The target was a DUF4892 domain-containing protein from a Gammaproteobacteria bacterium.

Target sequence: MLSINMYALIKPLTVLFLLHASFAKASILDELIVFRGAEVVDVSDDRNIQQHLIVLGALEKINHELEPERSTFLVGKKSTRTYYLPVARKTGDVEQFYGLQLADIGTLVFSCTGRTCGSSSYWANKILNQAILYGPEQFQRYGIYELPDGAGYVSFYASQRATRKIYVHIEAFTAVSD

Starting minibinder: NEEEEEEMRDKFEFQVNFRALQMLREARRRNGASSPEEERRLYKELLDEVEPEMEAKMEEERRRR

Co-folded model of the target and the binder:
């Protein structure tokens, strides 16, 4: 369910046009408060309905390939935001900041910290397709939240590069609803 | 010393962001959600309110050391 309570006052005929000219809202990600001083690295809002892999477990080596130990597929739309966080000092702080907000809108269904998440290069390059996220594995913070009524998922992945720069990548998957 | 100052600065940056976020969530619970733009504006105002309070706490903590 899209949370869009952008109420407009009801008026005669011209209000009907204004009511149908709803505010453009690309994603639930636009409702999240962004960490202070964040700089946008990448924005993606894919309006195509596609099958998306939902990662619900750490990356393990299975048959010589890295795969999530648990995953599911969701048919729907995908949006992402990638930020550089110049004032963040620890990926754990970023985890707390976004985790607090996501817990208000969904239920945490999986998380991992550090090396237990699996290969950081695979997370950055294959799962999230954002090479800038690659960094030492001990700093990884991943969490994924299920939205109510099967509406979708929202996840965060925080990392620290070897230069100590901290990034967060946030993905929203909106199910094609009934 | 420099390590202590860096640690204090790291604590300051997190506490300001996190405290302002908690205050925003409290306001949302009491008054209902606003548009994303209004909430971002309120968050910036809360950061401005929290920052001097946190600076005072850090200065007081520094004096005790």
């Amino acid at each position: 369910m899209l949370s869009i309570n952008m109420y407009a006052l009801i008026k005669p005929l011209t209000v009907l046009f204004l009511l149908h000219a709803s505010f453009a809202k690309a994603s639930i990600l636009d409702e999240l408060i962004v960490f202070r001083g964040a700089e946008v690295v990448d924005v993606s809002d894919d309006r195509n309905i596609q099958q998306h892999l939902i990662v619900l477990g750490a990356l393990e080596k299975i048959n010589h390939e890295l795969e999530p130990e648990r995953s599911t597929f969701l048919v729907g739309k995908k949006s992402t935001r990638t930020y550089y966080l110049p004032v963040a000092r620890k990926t754990g702080d970023v985890e707390q900041f976004y985790g607090l907000q996501l817990a208000d809108i969904g239920t945490l269904v999986f998380s991992c910290t550090g090396r237990t998440c699996g290969s950081s290069s695979y997370w950055a390059n294959k799962i999230l397709n954002q090479a800038i996220l690659y960094g030492p594995e001990q700093f990884q913070r991943y969490g994924i939240y299920e939205l109510p009524d099967g509406a979708g998922y929202v996840s965060f992945y925080a990392s620290q590069r070897a230069t100590r720069k901290i990034y967060v990548h946030i993905e929203a998957f909106t199910a094609v609803s009934d | 010393n420099e390590e202590e100052e860096e640690e204090m600065r790291d604590k300051f940056e997190f506490q300001v962001n996190f405290r302002a976020l908690q205050m925003l969530r409290e306001a949302r619970r009491r008054n209902g959600a606003s548009s994303p733009e209004e909430e971002r504006r309120l968050y910036k105002e809360l950061l401005d309110e929290v920052e001097p309070e946190m600076e005072a706490k850090m200065e007081e903590e520094r004096r005790r050391r």

All structures here were computed, and every verdict on binding came from assessing those predicted interfaces, with nothing measured.

The first mutant, F18E+L21V, was predicted to be strongly affinity-reducing relative to the starting design, our initial template. Both positions lay on the binder's first helix, where F18 rested against target Q96 and L100, and L21 nestled among target I33, F97, L100 and Q101. The mutant could not be placed reliably on the target. A carboxylate beside this largely nonpolar patch and a valine too short to fill it were both plausible causes.

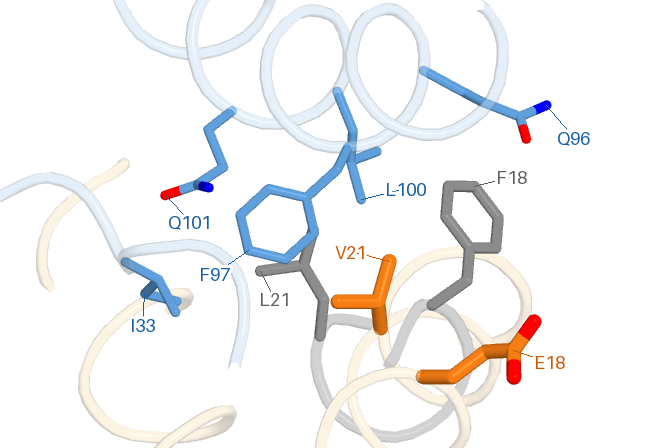
F18E+L21V near target I33, Q96, F97, L100 and Q101, with old side chains gray, new ones orange and target residues blue. These views use one predicted model apiece and draw its polar contacts as dashes; some don't hold up in repeat predictions, and the text doesn't count them.

With F18H+P36D, predicted binding was severely compromised, and no convincing complex emerged. Histidine kept a ring at binder position 18 but offered a more polar face to target L100. On the second helix, binder P36 had touched target E31, so an aspartate there may have been repelled by that residue and neighbouring D30.

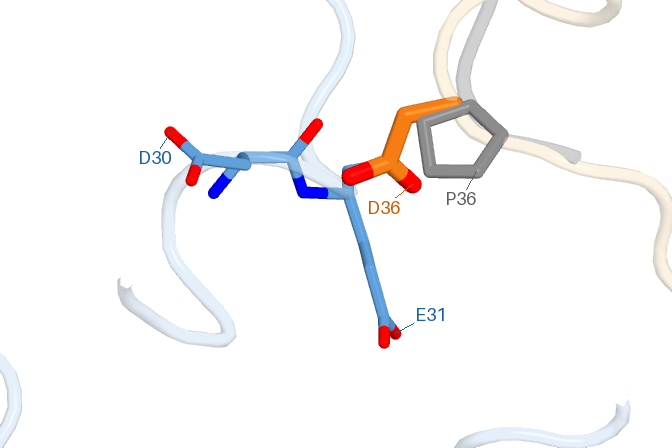
P36D overlaid on the earlier pose, beside target D30 and E31.

Computed against the template, E13D+R28L was strongly negative for binding. Binder E13 had formed a salt bridge with target R36, while binder R28, also on the first helix, only grazed target D104. Aspartate keeps the charge but has less reach and suits a helix less well, and leucine offers nothing to an acidic neighbour. With the mutant's placement uncertain, I could not separate these effects.

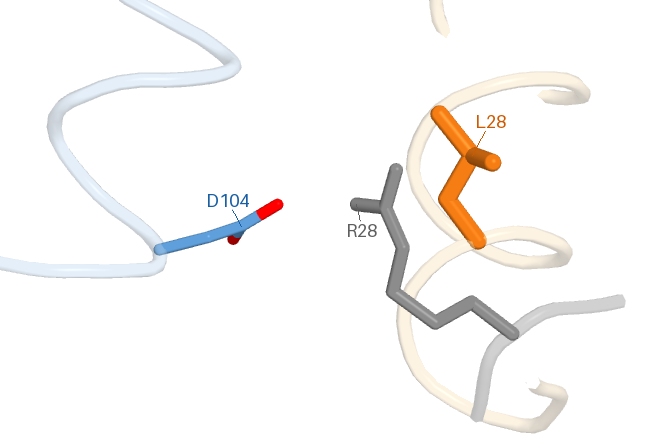
R28L overlaid on the earlier pose, with target D104.

In the modelled complex, R40F+E51S was an affinity-reducing change. It removed polar links from the binder's second helix: the hydrogen bond from R40 to the backbone of target D30, and the salt bridge from E51 to target R36. Phenylalanine cannot donate that bond and serine has no charge, which may explain why the binder found no dependable position.

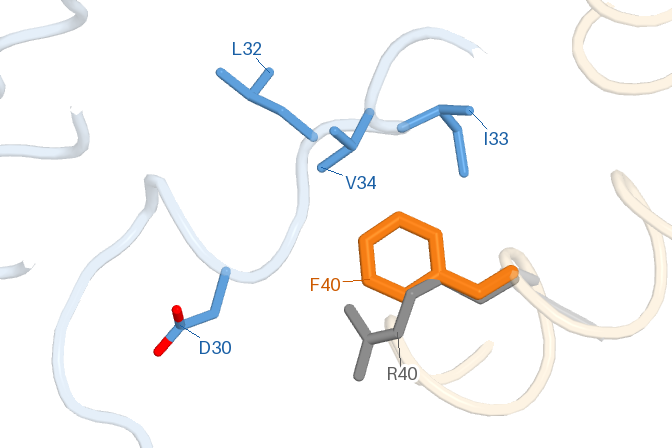
R40F overlaid on the earlier pose, near target D30, L32, I33 and V34.

F14Y+L21M, within the binder's first helix, was predicted to disfavor binding heavily. F14 had lain against target D93 and Q96, next to the patch occupied by binder L21. Both edits looked conservative, yet no trustworthy arrangement was found. Perhaps the added hydroxyl crowded that surface, or flexible methionine fitted less snugly than branched leucine.

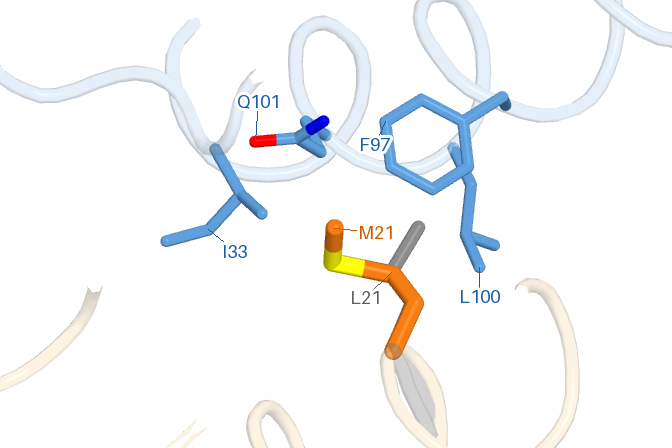
L21M overlaid on the earlier pose, among target I33, F97, L100 and Q101.

Against the target, F14D+L47M performed far worse than the template in the prediction, leaving the binding mode unresolved. Aspartate replaced the binder's ring with a small negative group beside target D93, probably sacrificing packing and adding repulsion. Binder L47, on the second helix, had leaned on target R36. Methionine seemed the milder substitution, but was not tested alone.

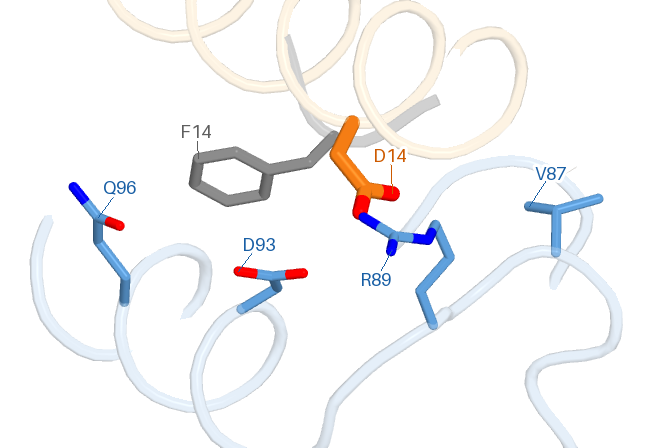
F14D with target V87, R89, D93 and Q96.

The prediction for R28H+E51A was reduced affinity. Binder R28 had only a marginal contact with target D104 to lose, whereas alanine at binder position 51 could not bridge to target R36. The model gave no reliable docking. Both mutants lacking E51 had now fallen behind, suggesting that its charge mattered, although each carried another edit.

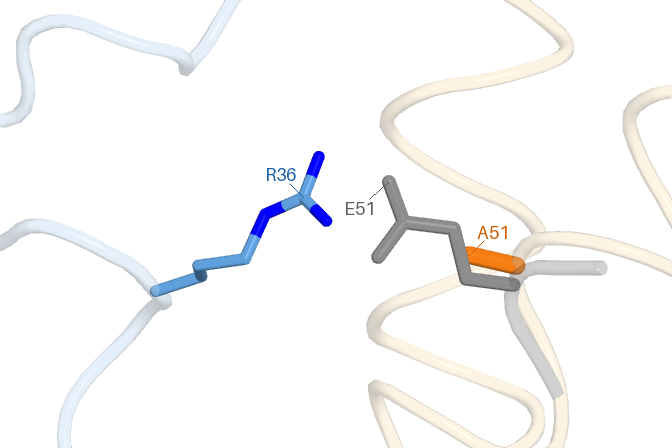
E51A beside target R36.

With E39S+Y43F, binding was expected to improve, and this mutant became the template. Both edits were on the binder's second helix. S39 just brushed target I33, as the glutamate had, and F43 kept the tyrosine's contacts with target I33 and F97. The contacts therefore did not explain the gain. Shedding a hydroxyl may have suited those greasy neighbours, or removing an acid may have helped near the target's acidic D30 and E31.

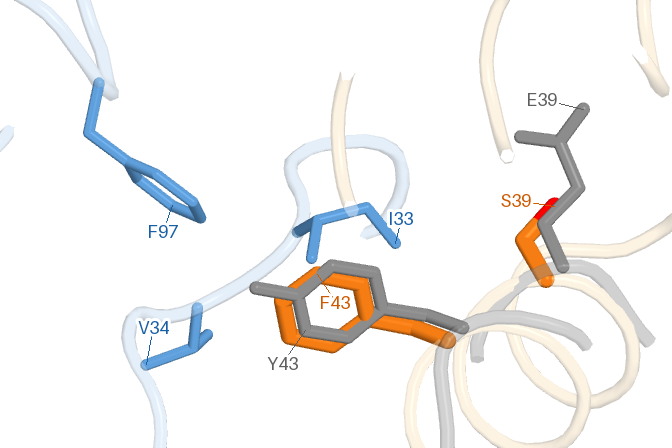
E39S+Y43F with target I33, V34 and F97.

Compared with this new template, R9L+R25A was computed to be strongly negative for binding, with no credible placement. Binder R9 had sat close to the like charge of target R89, so leucine might have relieved some repulsion. Further along the first helix, however, R25 had both lain across target L100 and paired with target D104. Alanine could do neither, making it my likelier suspect.

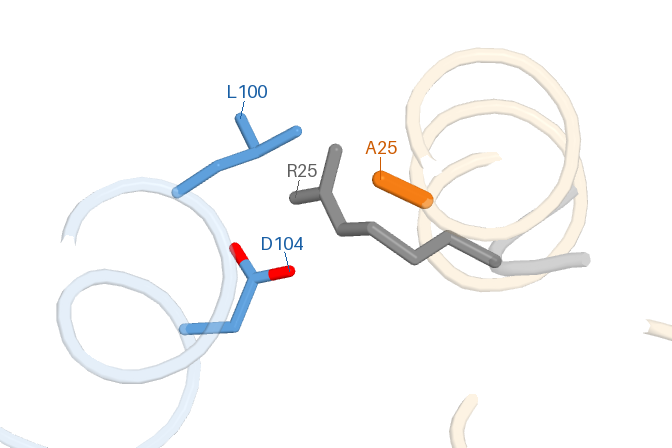
R25A with target L100 and D104.

For the binder in complex with the target, F14I+N17L was predicted to lower affinity. I14 still touched target D93 but no longer Q96. L17, in the middle of the first helix, kept the asparagine's contacts with target F35 and F97 and lay against R36, but could not hydrogen-bond to its backbone.

The binder also shifted. Its R28 gained a hydrogen bond to the backbone of target E31, while its E13 lost the bridge to target R36 and its L21 left target I33. I inferred that the original ring and amide had helped hold the helix in register.

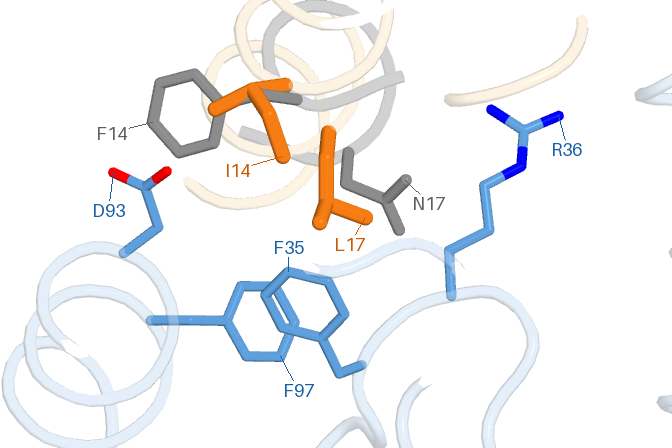
F14I+N17L with target F35, R36, D93 and F97, the old binder overlaid on the new pose.

F12E+F18L had an essentially neutral influence on modelled binding, so the template stayed. Binder F12, on the first helix, had only skimmed target R36, and glutamate made no lasting contact. In this template binder F18 reached target Q96, F97 and L100, whereas leucine retained only Q96. Position 18 apparently did not strictly require a ring, though the contacts did not explain why the loss cost so little.

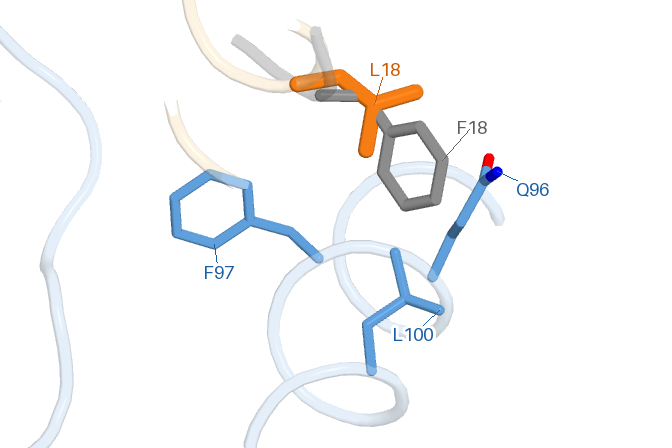
F18L with target Q96, F97 and L100.

F18I+L21W was predicted to perform far worse than the template, and its position on the target was undetermined. Tryptophan was probably too bulky for the space binder L21 had filled among target I33, F97, L100 and Q101. Isoleucine, branching close to the backbone, may also have fitted binder position 18 less comfortably than leucine had.

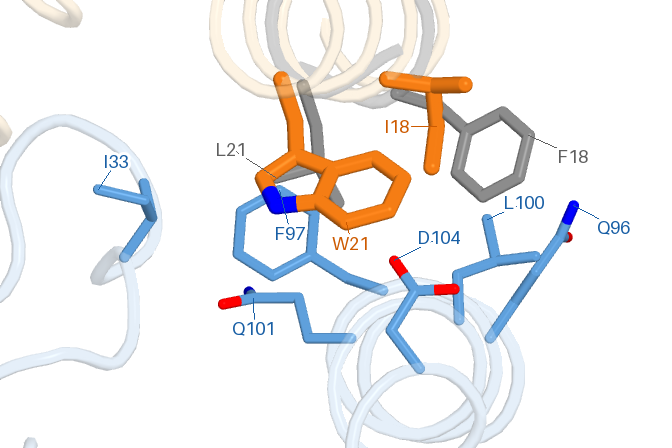
F18I+L21W with target I33, Q96, F97, L100, Q101 and D104.

L21T+R40I came out as strongly affinity-reducing in the calculation, again without a well-defined complex. Threonine put a short, polar side chain where binder L21 had met target I33, F97 and L100, and isoleucine could not reproduce binder R40's hydrogen bond to the backbone of target D30. Smaller, larger and more flexible replacements for L21 had all fared badly, always with a partner edit, hinting that leucine's particular shape mattered.

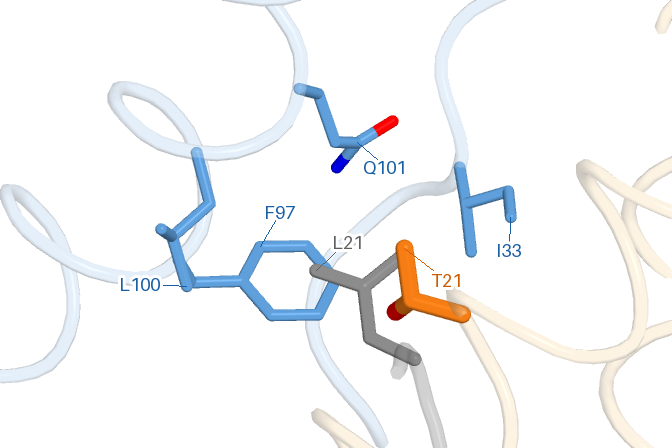
L21T among target I33, F97, L100 and Q101.

With D10A+F18Y, predicted binding improved, and both edits were carried into the template. On the binder's first helix, A10 still touched target R89 but gave up the aspartate's salt bridge, while Y18 kept the phenylalanine's contacts with target Q96, F97 and L100. No new contact at either position accounted for the gain. Alanine may have steadied the helix, and tyrosine's hydroxyl may have suited a partly exposed site beside Q96, but neither was isolated.

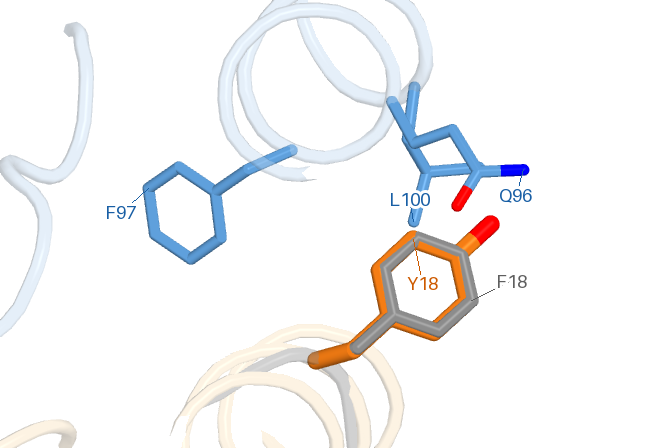
F18Y with target Q96, F97 and L100.

Computed against that template, E6A+Q15M was roughly flat for binding and was not kept. Binder E6, early in the first helix, had bridged to target R89, which alanine scarcely reached. Neither glutamine nor methionine at binder position 15 engaged the target consistently. Elsewhere, binder E3 gained a salt bridge with target R164, and binder R9 no longer sat close to target R89, so the gains and losses may have cancelled.

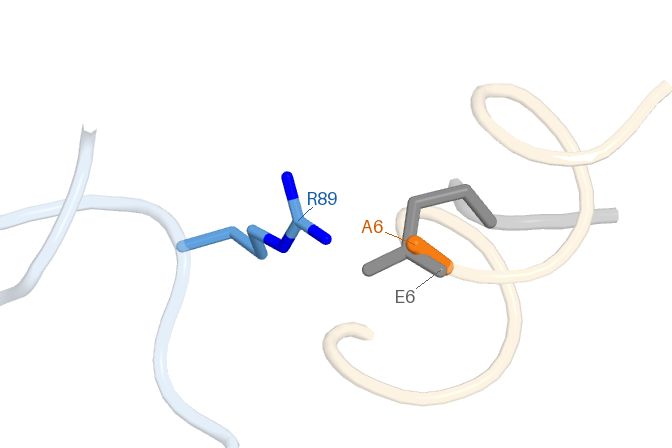
E6A with target R89, the old binder overlaid on the new pose.

The best design overall was D10A+F18Y+E39S+Y43F, with a confidently modelled interface and predicted binding far better than that of the start.

Final minibinder: NEEEEEEMRAKFEFQVNYRALQMLREARRRNGASSPEESRRLFKELLDEVEPEMEAKMEEERRRR

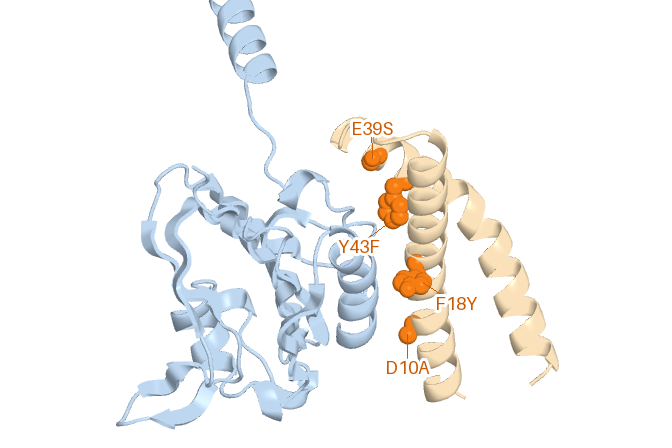
The final complex, with the target pale blue, the binder pale orange and side chains that differ from the start as orange spheres.

Taken together, the predictions favored a closely fitted nonpolar core over target I33, F97 and L100, built from leucine at binder positions 21 and 24, phenylalanine at 43 and an aromatic ring at 18, where leucine was also tolerated. Beside it, they favored binder F14 against target D93 and Q96, and the small amide of binder N17 bonding to the backbone of target R36. Around the rim they favored long, complementary side chains: binder E13 and E51 for target R36, binder R25 for target D104, and binder R40 for the backbone of target D30. Salt bridges to target R89 appeared more dispensable, and small residues served at binder positions 10 and 39.

Because the edits came in pairs, each individual preference remained an inference. On that footing, the predictions argued against reshaping L21, replacing F14 or N17, putting acids at binder positions 14, 18 or 36, and shortening or neutralizing the side chains that reached target R36, D104 and D30.